# Substitutions in a minibinder against Halobacterium salinarum ArsR

The starting design was a 77-residue, three-helix minibinder that laid its first two helices against the C-terminal region of ArsR, a putative arsenical resistance operon repressor from Halobacterium salinarum. All structures and binding outcomes here were computed predictions, and none was measured in an experiment.

Target sequence: MSSTERLQRYLTDERGGCGDEEVAQRLDELEELDAAAGGPALEADVGVLSALANETRYKIIRILHIAGEELCVCEFSPLLDVSDSAISHSLSQLTEAGLVTRRKDGKWRKYQTTMRGDALLVALNGSRR

Starting design: GSSLSDEDEAQLDADVRAFADTVRQAMRVERIHIKRNGGSLTDEDRRIYEAAVKAGFAPYADVMTDKFKRKVRRALQ

Binder helix 1 ran from target Arg129, past Gly126 and His65, to Gln112. Helix 2 lay alongside it, and side chains from both helices gathered around target Met115. Each mutant was made from, and compared with, the best design so far, called the incumbent.

1. Arg36Leu + Gly56Arg. Binder Arg36, in helix 1, hydrogen-bonded to target Gln112 and the Thr113 backbone, while Gly56, in helix 2, grazed target Val122, Ala123, Gly126 and Ser127. Introducing the pair was predicted to lower binding sharply, and the incumbent stayed. The mutant could not be placed reliably on the target. Lost hydrogen bonds or crowding at position 56 could each have been responsible.

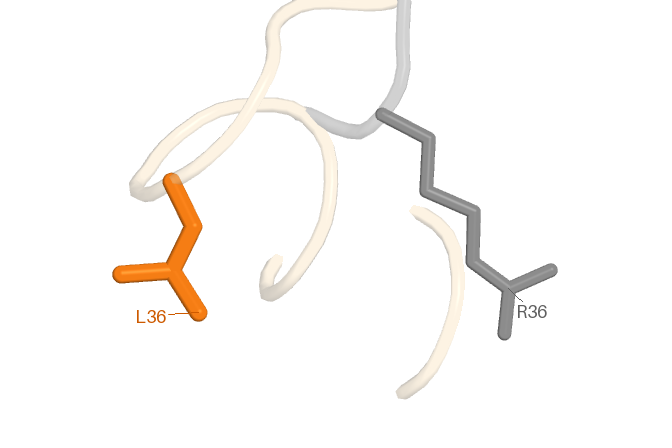
Arg36Leu, with the old binder laid onto the new pose, the old side chain gray and the new one orange; target residues, blue in close-ups, are too distant to appear. Only one of the repeated predictions is pictured each time, with dashes for its possible hydrogen bonds; the description keeps to bonds found in a majority of the models.

2. Ile32Met + Pro59Trp. Binder Ile32 rested on target Gly68. Pro59, in helix 2, lay against target Ser127 and Arg129, and its backbone hydrogen-bonded to the latter. The pair was a predicted downgrade to binding and was dropped. No dependable bound arrangement emerged. Tryptophan may have been too bulky for the proline's place, but neither substitution was tried alone.

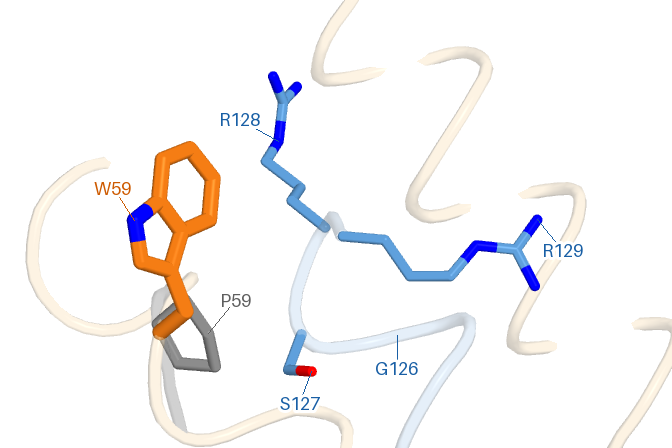
Pro59Trp with target Gly126, Ser127, Arg128 and Arg129.

3. Asp15Pro + Asp45Val + Pro59Thr. Binder Asp15 formed a salt bridge with target Arg129, Asp45 touched target Met115, and Pro59 met target Ser127 and Arg129. The substitutions greatly reduced modelled affinity and were discarded. The binder's position became uncertain. A proline inside helix 1 was a plausible cause, since it removes the charge and tends to break helices, though all three positions had made contacts.

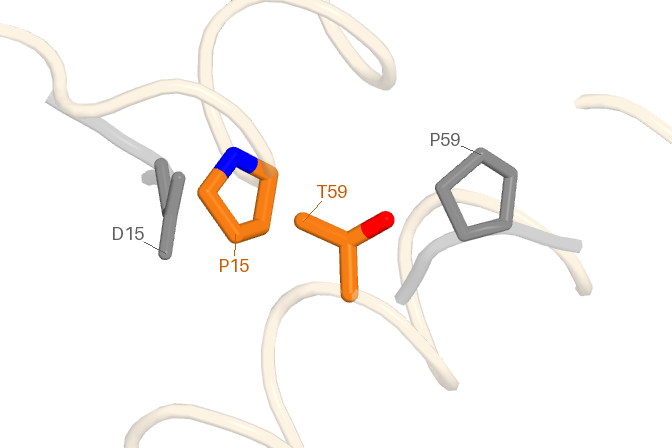
Pro59Thr and Asp15Pro, with the old binder laid onto the new pose and no target residue near enough to draw.

4. Thr22Ser. Binder Thr22, midway along helix 1, sat against target Gly126. Introducing serine was predicted to leave binding about the same, so the incumbent was retained. Ser22 only brushed target Asn125 and Gly126, and packing was lost between binder Gln25 and target His65 and between binder Ile32 and target Gly68. The threonine methyl group apparently contributed little.

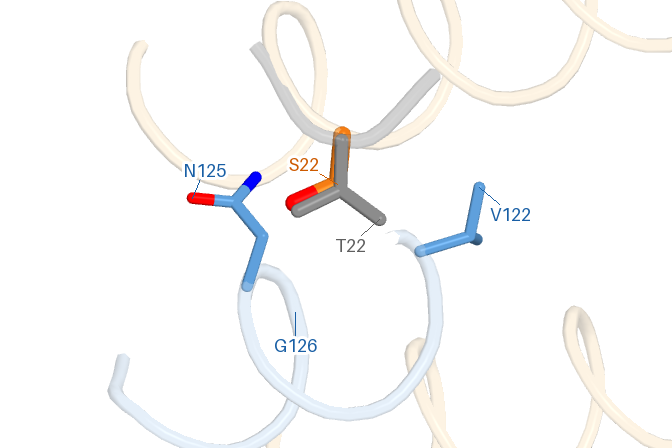
Thr22Ser with target Val122, Asn125 and Gly126.

5. Ala52Gly + Phe57Leu. In binder helix 2, Ala52 leaned on target Ala119, and Phe57 had no consistent target contact. The pair was a computed upgrade to binding and became the incumbent. Gly52 lightly touched target Ala119, Val122 and Ala123, while Leu57 stayed off the interface. Binder Ile48 gained contact with target Arg116, and binder Asp62 lost its salt bridge to target Arg129. Smaller residues may have let helix 2 settle better, but the credit could not be assigned to either one.

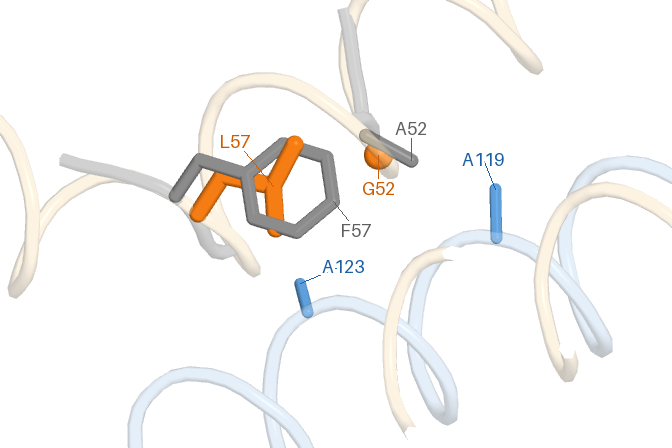
Ala52Gly and Phe57Leu with target Ala119 and Ala123.

6. Arg47Glu + Gly56Leu. Binder Arg47, in helix 2, made no lasting target contact, and Gly56 skimmed the target helix around Ala123. The substitutions strongly reduced predicted affinity and were not kept. Leu56 pressed on target Ala123. Binder Gln25 exchanged its contacts with target His65 for a hydrogen bond to Asn125, binder Ile32 left target Gly68, and binder Arg17 came near the like-charged target Arg129. This suggested that bulk at position 56 had shifted the binder, although Glu47 could have contributed.

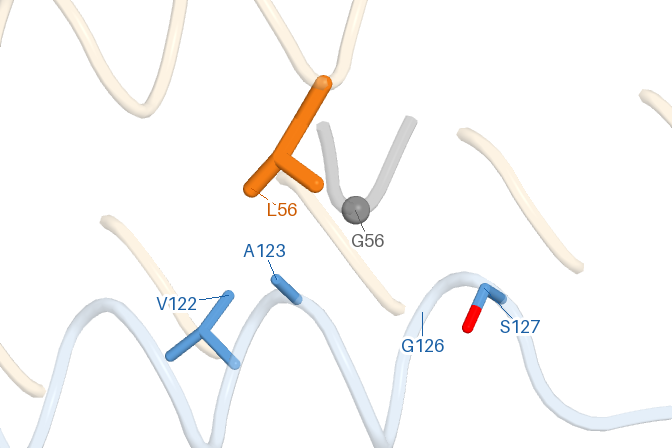
Gly56Leu with target Val122, Ala123, Gly126 and Ser127.

7. Arg28Trp + His33Met. In binder helix 1, Arg28 hydrogen-bonded to the backbone of target His65, while His33 touched target Thr114 and Met115 and hydrogen-bonded to Asp118. Introducing both was predicted to lower binding severely, and the incumbent stood. No trustworthy pose was found. The hydrophobic replacements probably could not reproduce the hydrogen bonds of this polar patch.

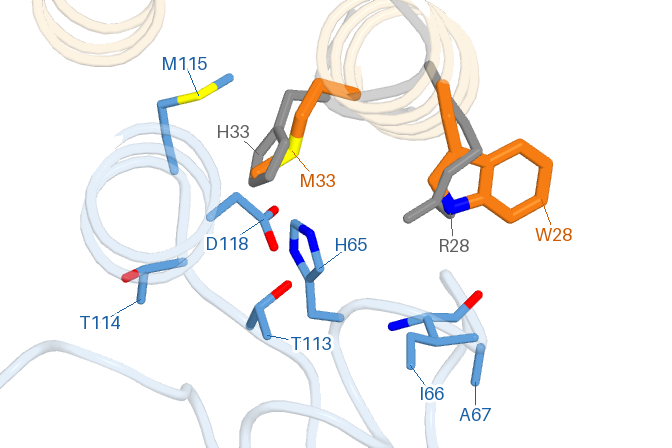
His33Met and Arg28Trp with target residues including His65, Thr114, Met115 and Asp118.

8. Tyr49Phe. Binder Tyr49, in helix 2, lay against target Met115. The substitution was an upgrade to modelled binding and was carried forward. Phe49 kept the same contact, so the contacts alone did not explain the gain. Removing the hydroxyl may have suited the nonpolar methionine side chain.

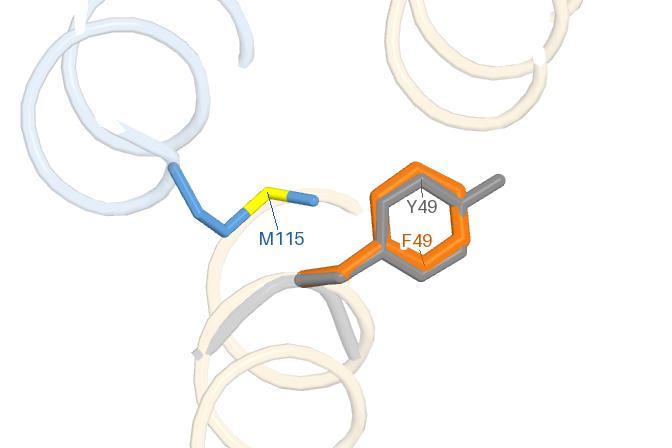
Tyr49Phe with target Met115.

9. Arg73Ala. Binder Arg73, in helix 3, did not steadily engage the target. The substitution was neutral with respect to predicted affinity, and the incumbent remained. Ala73 was also off the interface, which probably explained the tolerance. Elsewhere, binder Arg47 approached the like-charged target Arg116, and binder Arg28 lost its hydrogen bond to the target His65 backbone.

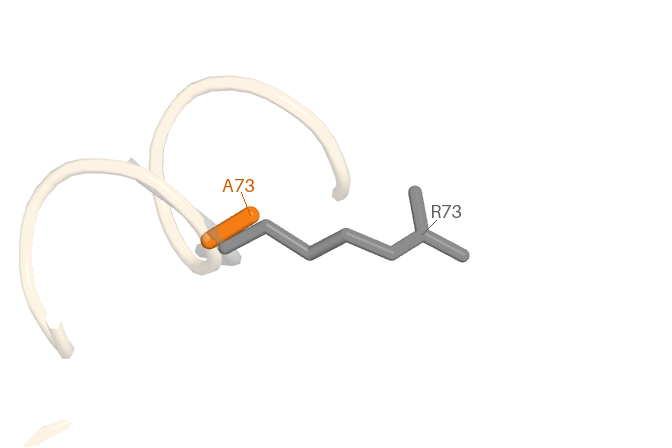
Arg73Ala, with no target residue close enough to draw.

10. Lys35Arg + Asp66Pro. Neither binder Lys35, in helix 1, nor Asp66, in helix 3, had a regular partner on the target. Introducing the pair left computed binding essentially intact, and it was not adopted. The new residues found no partners either. Binder Leu41 gained contact with target Met115, while binder Arg28 again let go of target His65. Proline was evidently tolerable at this site outside the binding helices.

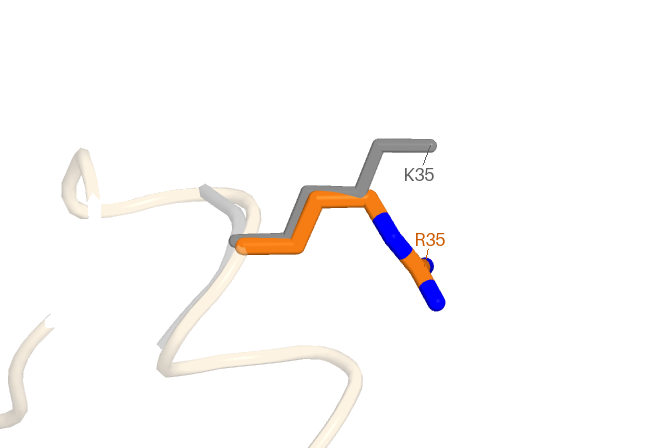
Lys35Arg, with no target residue within drawing range.

11. Ser3Asp + Met27Glu + Ile34Ala. Binder Ser3, in the N-terminal loop, and Met27 and Ile34, in helix 1, all lacked stable target contacts. The set was a predicted downgrade to binding and was dropped. The replacements also stayed off the target. Binder Ala18 and Tyr60 made new interactions with target Arg129, as did binder Leu41 with target Met115, but binder Thr22 and Arg28 lost target Gly126 and His65, respectively. These mixed changes gave no clear explanation. Losing two hydrophobic side chains may have loosened the binder's own fold.

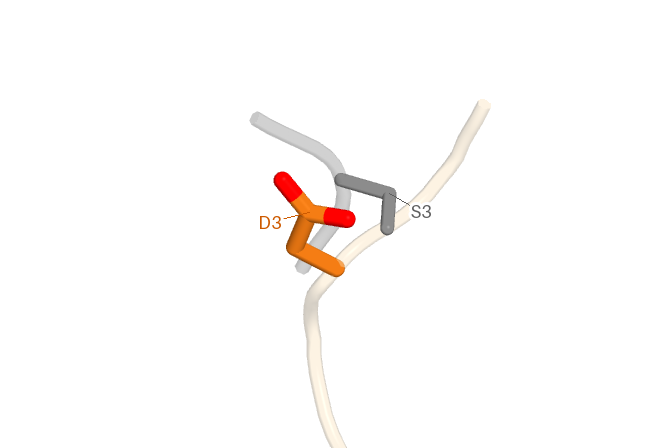
Ser3Asp, with no target residue near enough to show.

12. Arg47Ala + Phe49Leu + Arg73Ala. Of these binder residues, only Phe49 consistently touched the target, at Met115. The substitutions slightly enhanced predicted affinity, and this mutant became the incumbent. Leu49 still rested on target Met115. Binder Gly56 gained a backbone-to-backbone hydrogen bond with target Ser127, and binder Ile48 lost contact with target Arg116. Since Arg73Ala had been neutral alone, a small reseating of helix 2 by the other substitutions seemed the likelier cause.

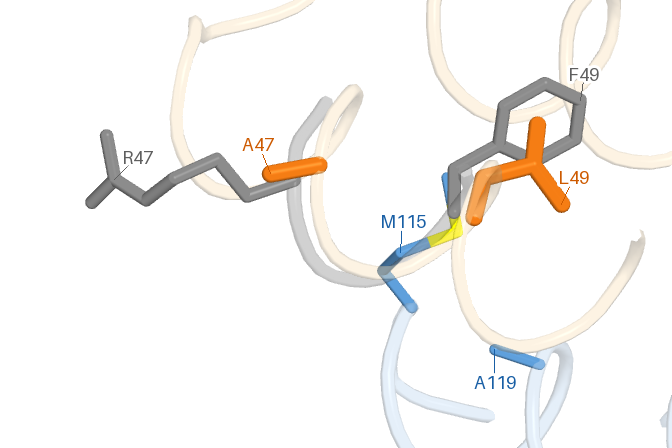
Phe49Leu and Arg47Ala with target Met115 and Ala119.

13. Gln25Pro. Binder Gln25, in helix 1, hydrogen-bonded to target His65 and lay against both His65 and Val122. Introducing proline was predicted to lower binding drastically, and it was rejected. The mutant had no well-defined placement. Proline cannot make that side-chain hydrogen bond, and it probably distorted the helix as well.

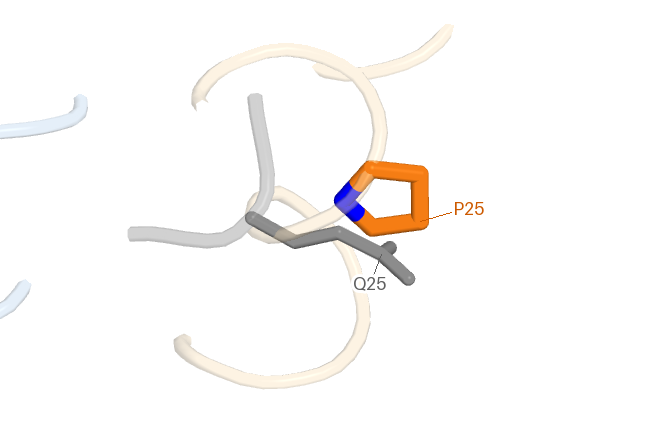
Gln25Pro, with the old binder laid onto the new pose and no target residue close enough to appear.

14. Gly56Ala. The backbone of binder Gly56 hydrogen-bonded to that of target Ser127. The substitution was a downgrade to computed binding, and glycine was retained. Ala56 packed against target Val122, Ala123 and Gly126, but the hydrogen bond disappeared. Binder Ile48 regained target Arg116, whereas helix 1 lost its salt bridge to target Arg129 and its packing against Gly126 and His65. Even a methyl group seemed to hold the chains apart, consistent with the larger predicted losses in the mutants carrying leucine or arginine here.

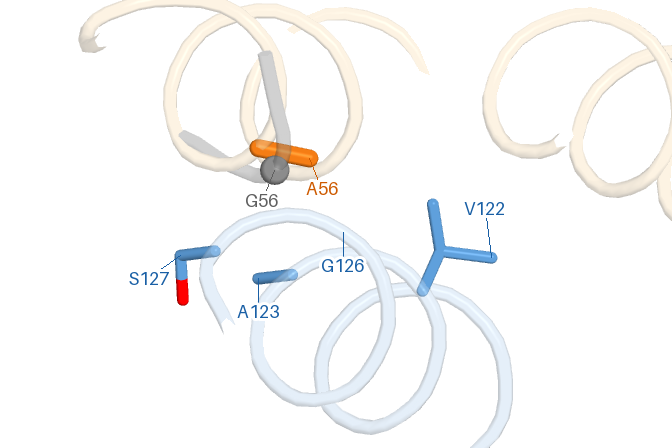
Gly56Ala with target Val122, Ala123, Gly126 and Ser127.

15. Asp15Trp. Binder Asp15 paired with the positive charge of target Arg129. The substitution reduced modelled affinity and was not kept. Trp15 lay against target Arg129, which formed a salt bridge with binder Asp62 instead. Binder Ile48 reached target Arg116, but binder Gln25 no longer packed against target His65 and Val122. Aromatic contact was apparently a poor substitute for a charge pair anchoring helix 1.

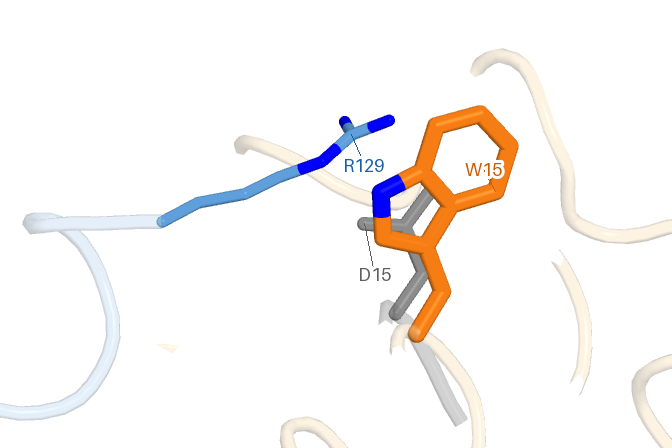
Asp15Trp with target Arg129.

The best design overall was mutant 12, which differed from the start by Arg47Ala + Tyr49Leu + Ala52Gly + Phe57Leu + Arg73Ala. It was predicted to bind far better than the starting design, with moderate confidence in the modelled interface.

Final design: GSSLSDEDEAQLDADVRAFADTVRQAMRVERIHIKRNGGSLTDEDRAILEAGVKAGLAPYADVMTDKFKRKVARALQ

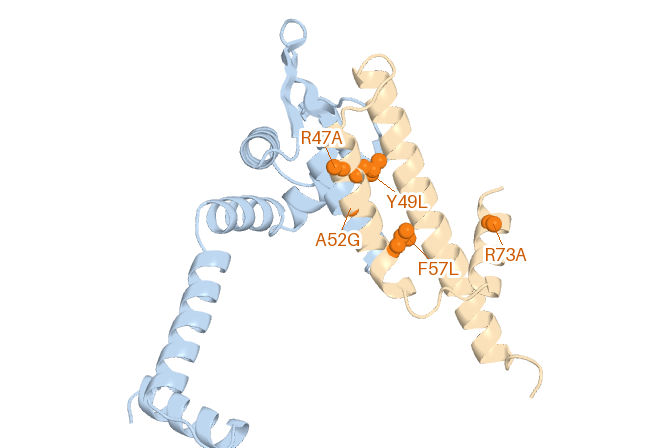
The final complex, with the target pale blue, the binder pale orange and the side chains that differ from the start as orange spheres.

Against this target, the predictions favored an unbroken binder helix 1 with its polar contacts preserved: acidic Asp15 for target Arg129, Gln25 for target His65, Arg28 for the target Ile66 and Ala67 backbone, His33 for target Asp118, and Arg36 for target Gln112 and Thr113. Of these, only Asp15 and Gln25 were tested singly. Around target Met115, where binder Val29, His33, Asp45 and Ile48 clustered, they favored a nonpolar phenylalanine or leucine at binder position 49. Further along helix 2, they favored glycine at 56, with less direct support for Gly52 together with Leu57, and for keeping Pro59 beside target Ser127 and Arg129. They disfavored any side chain tried at 56, proline within helix 1 and hydrophobic replacements for the polar contacts, and they suggested caution in removing the binder's hydrophobic residues from helix 1, even away from the interface.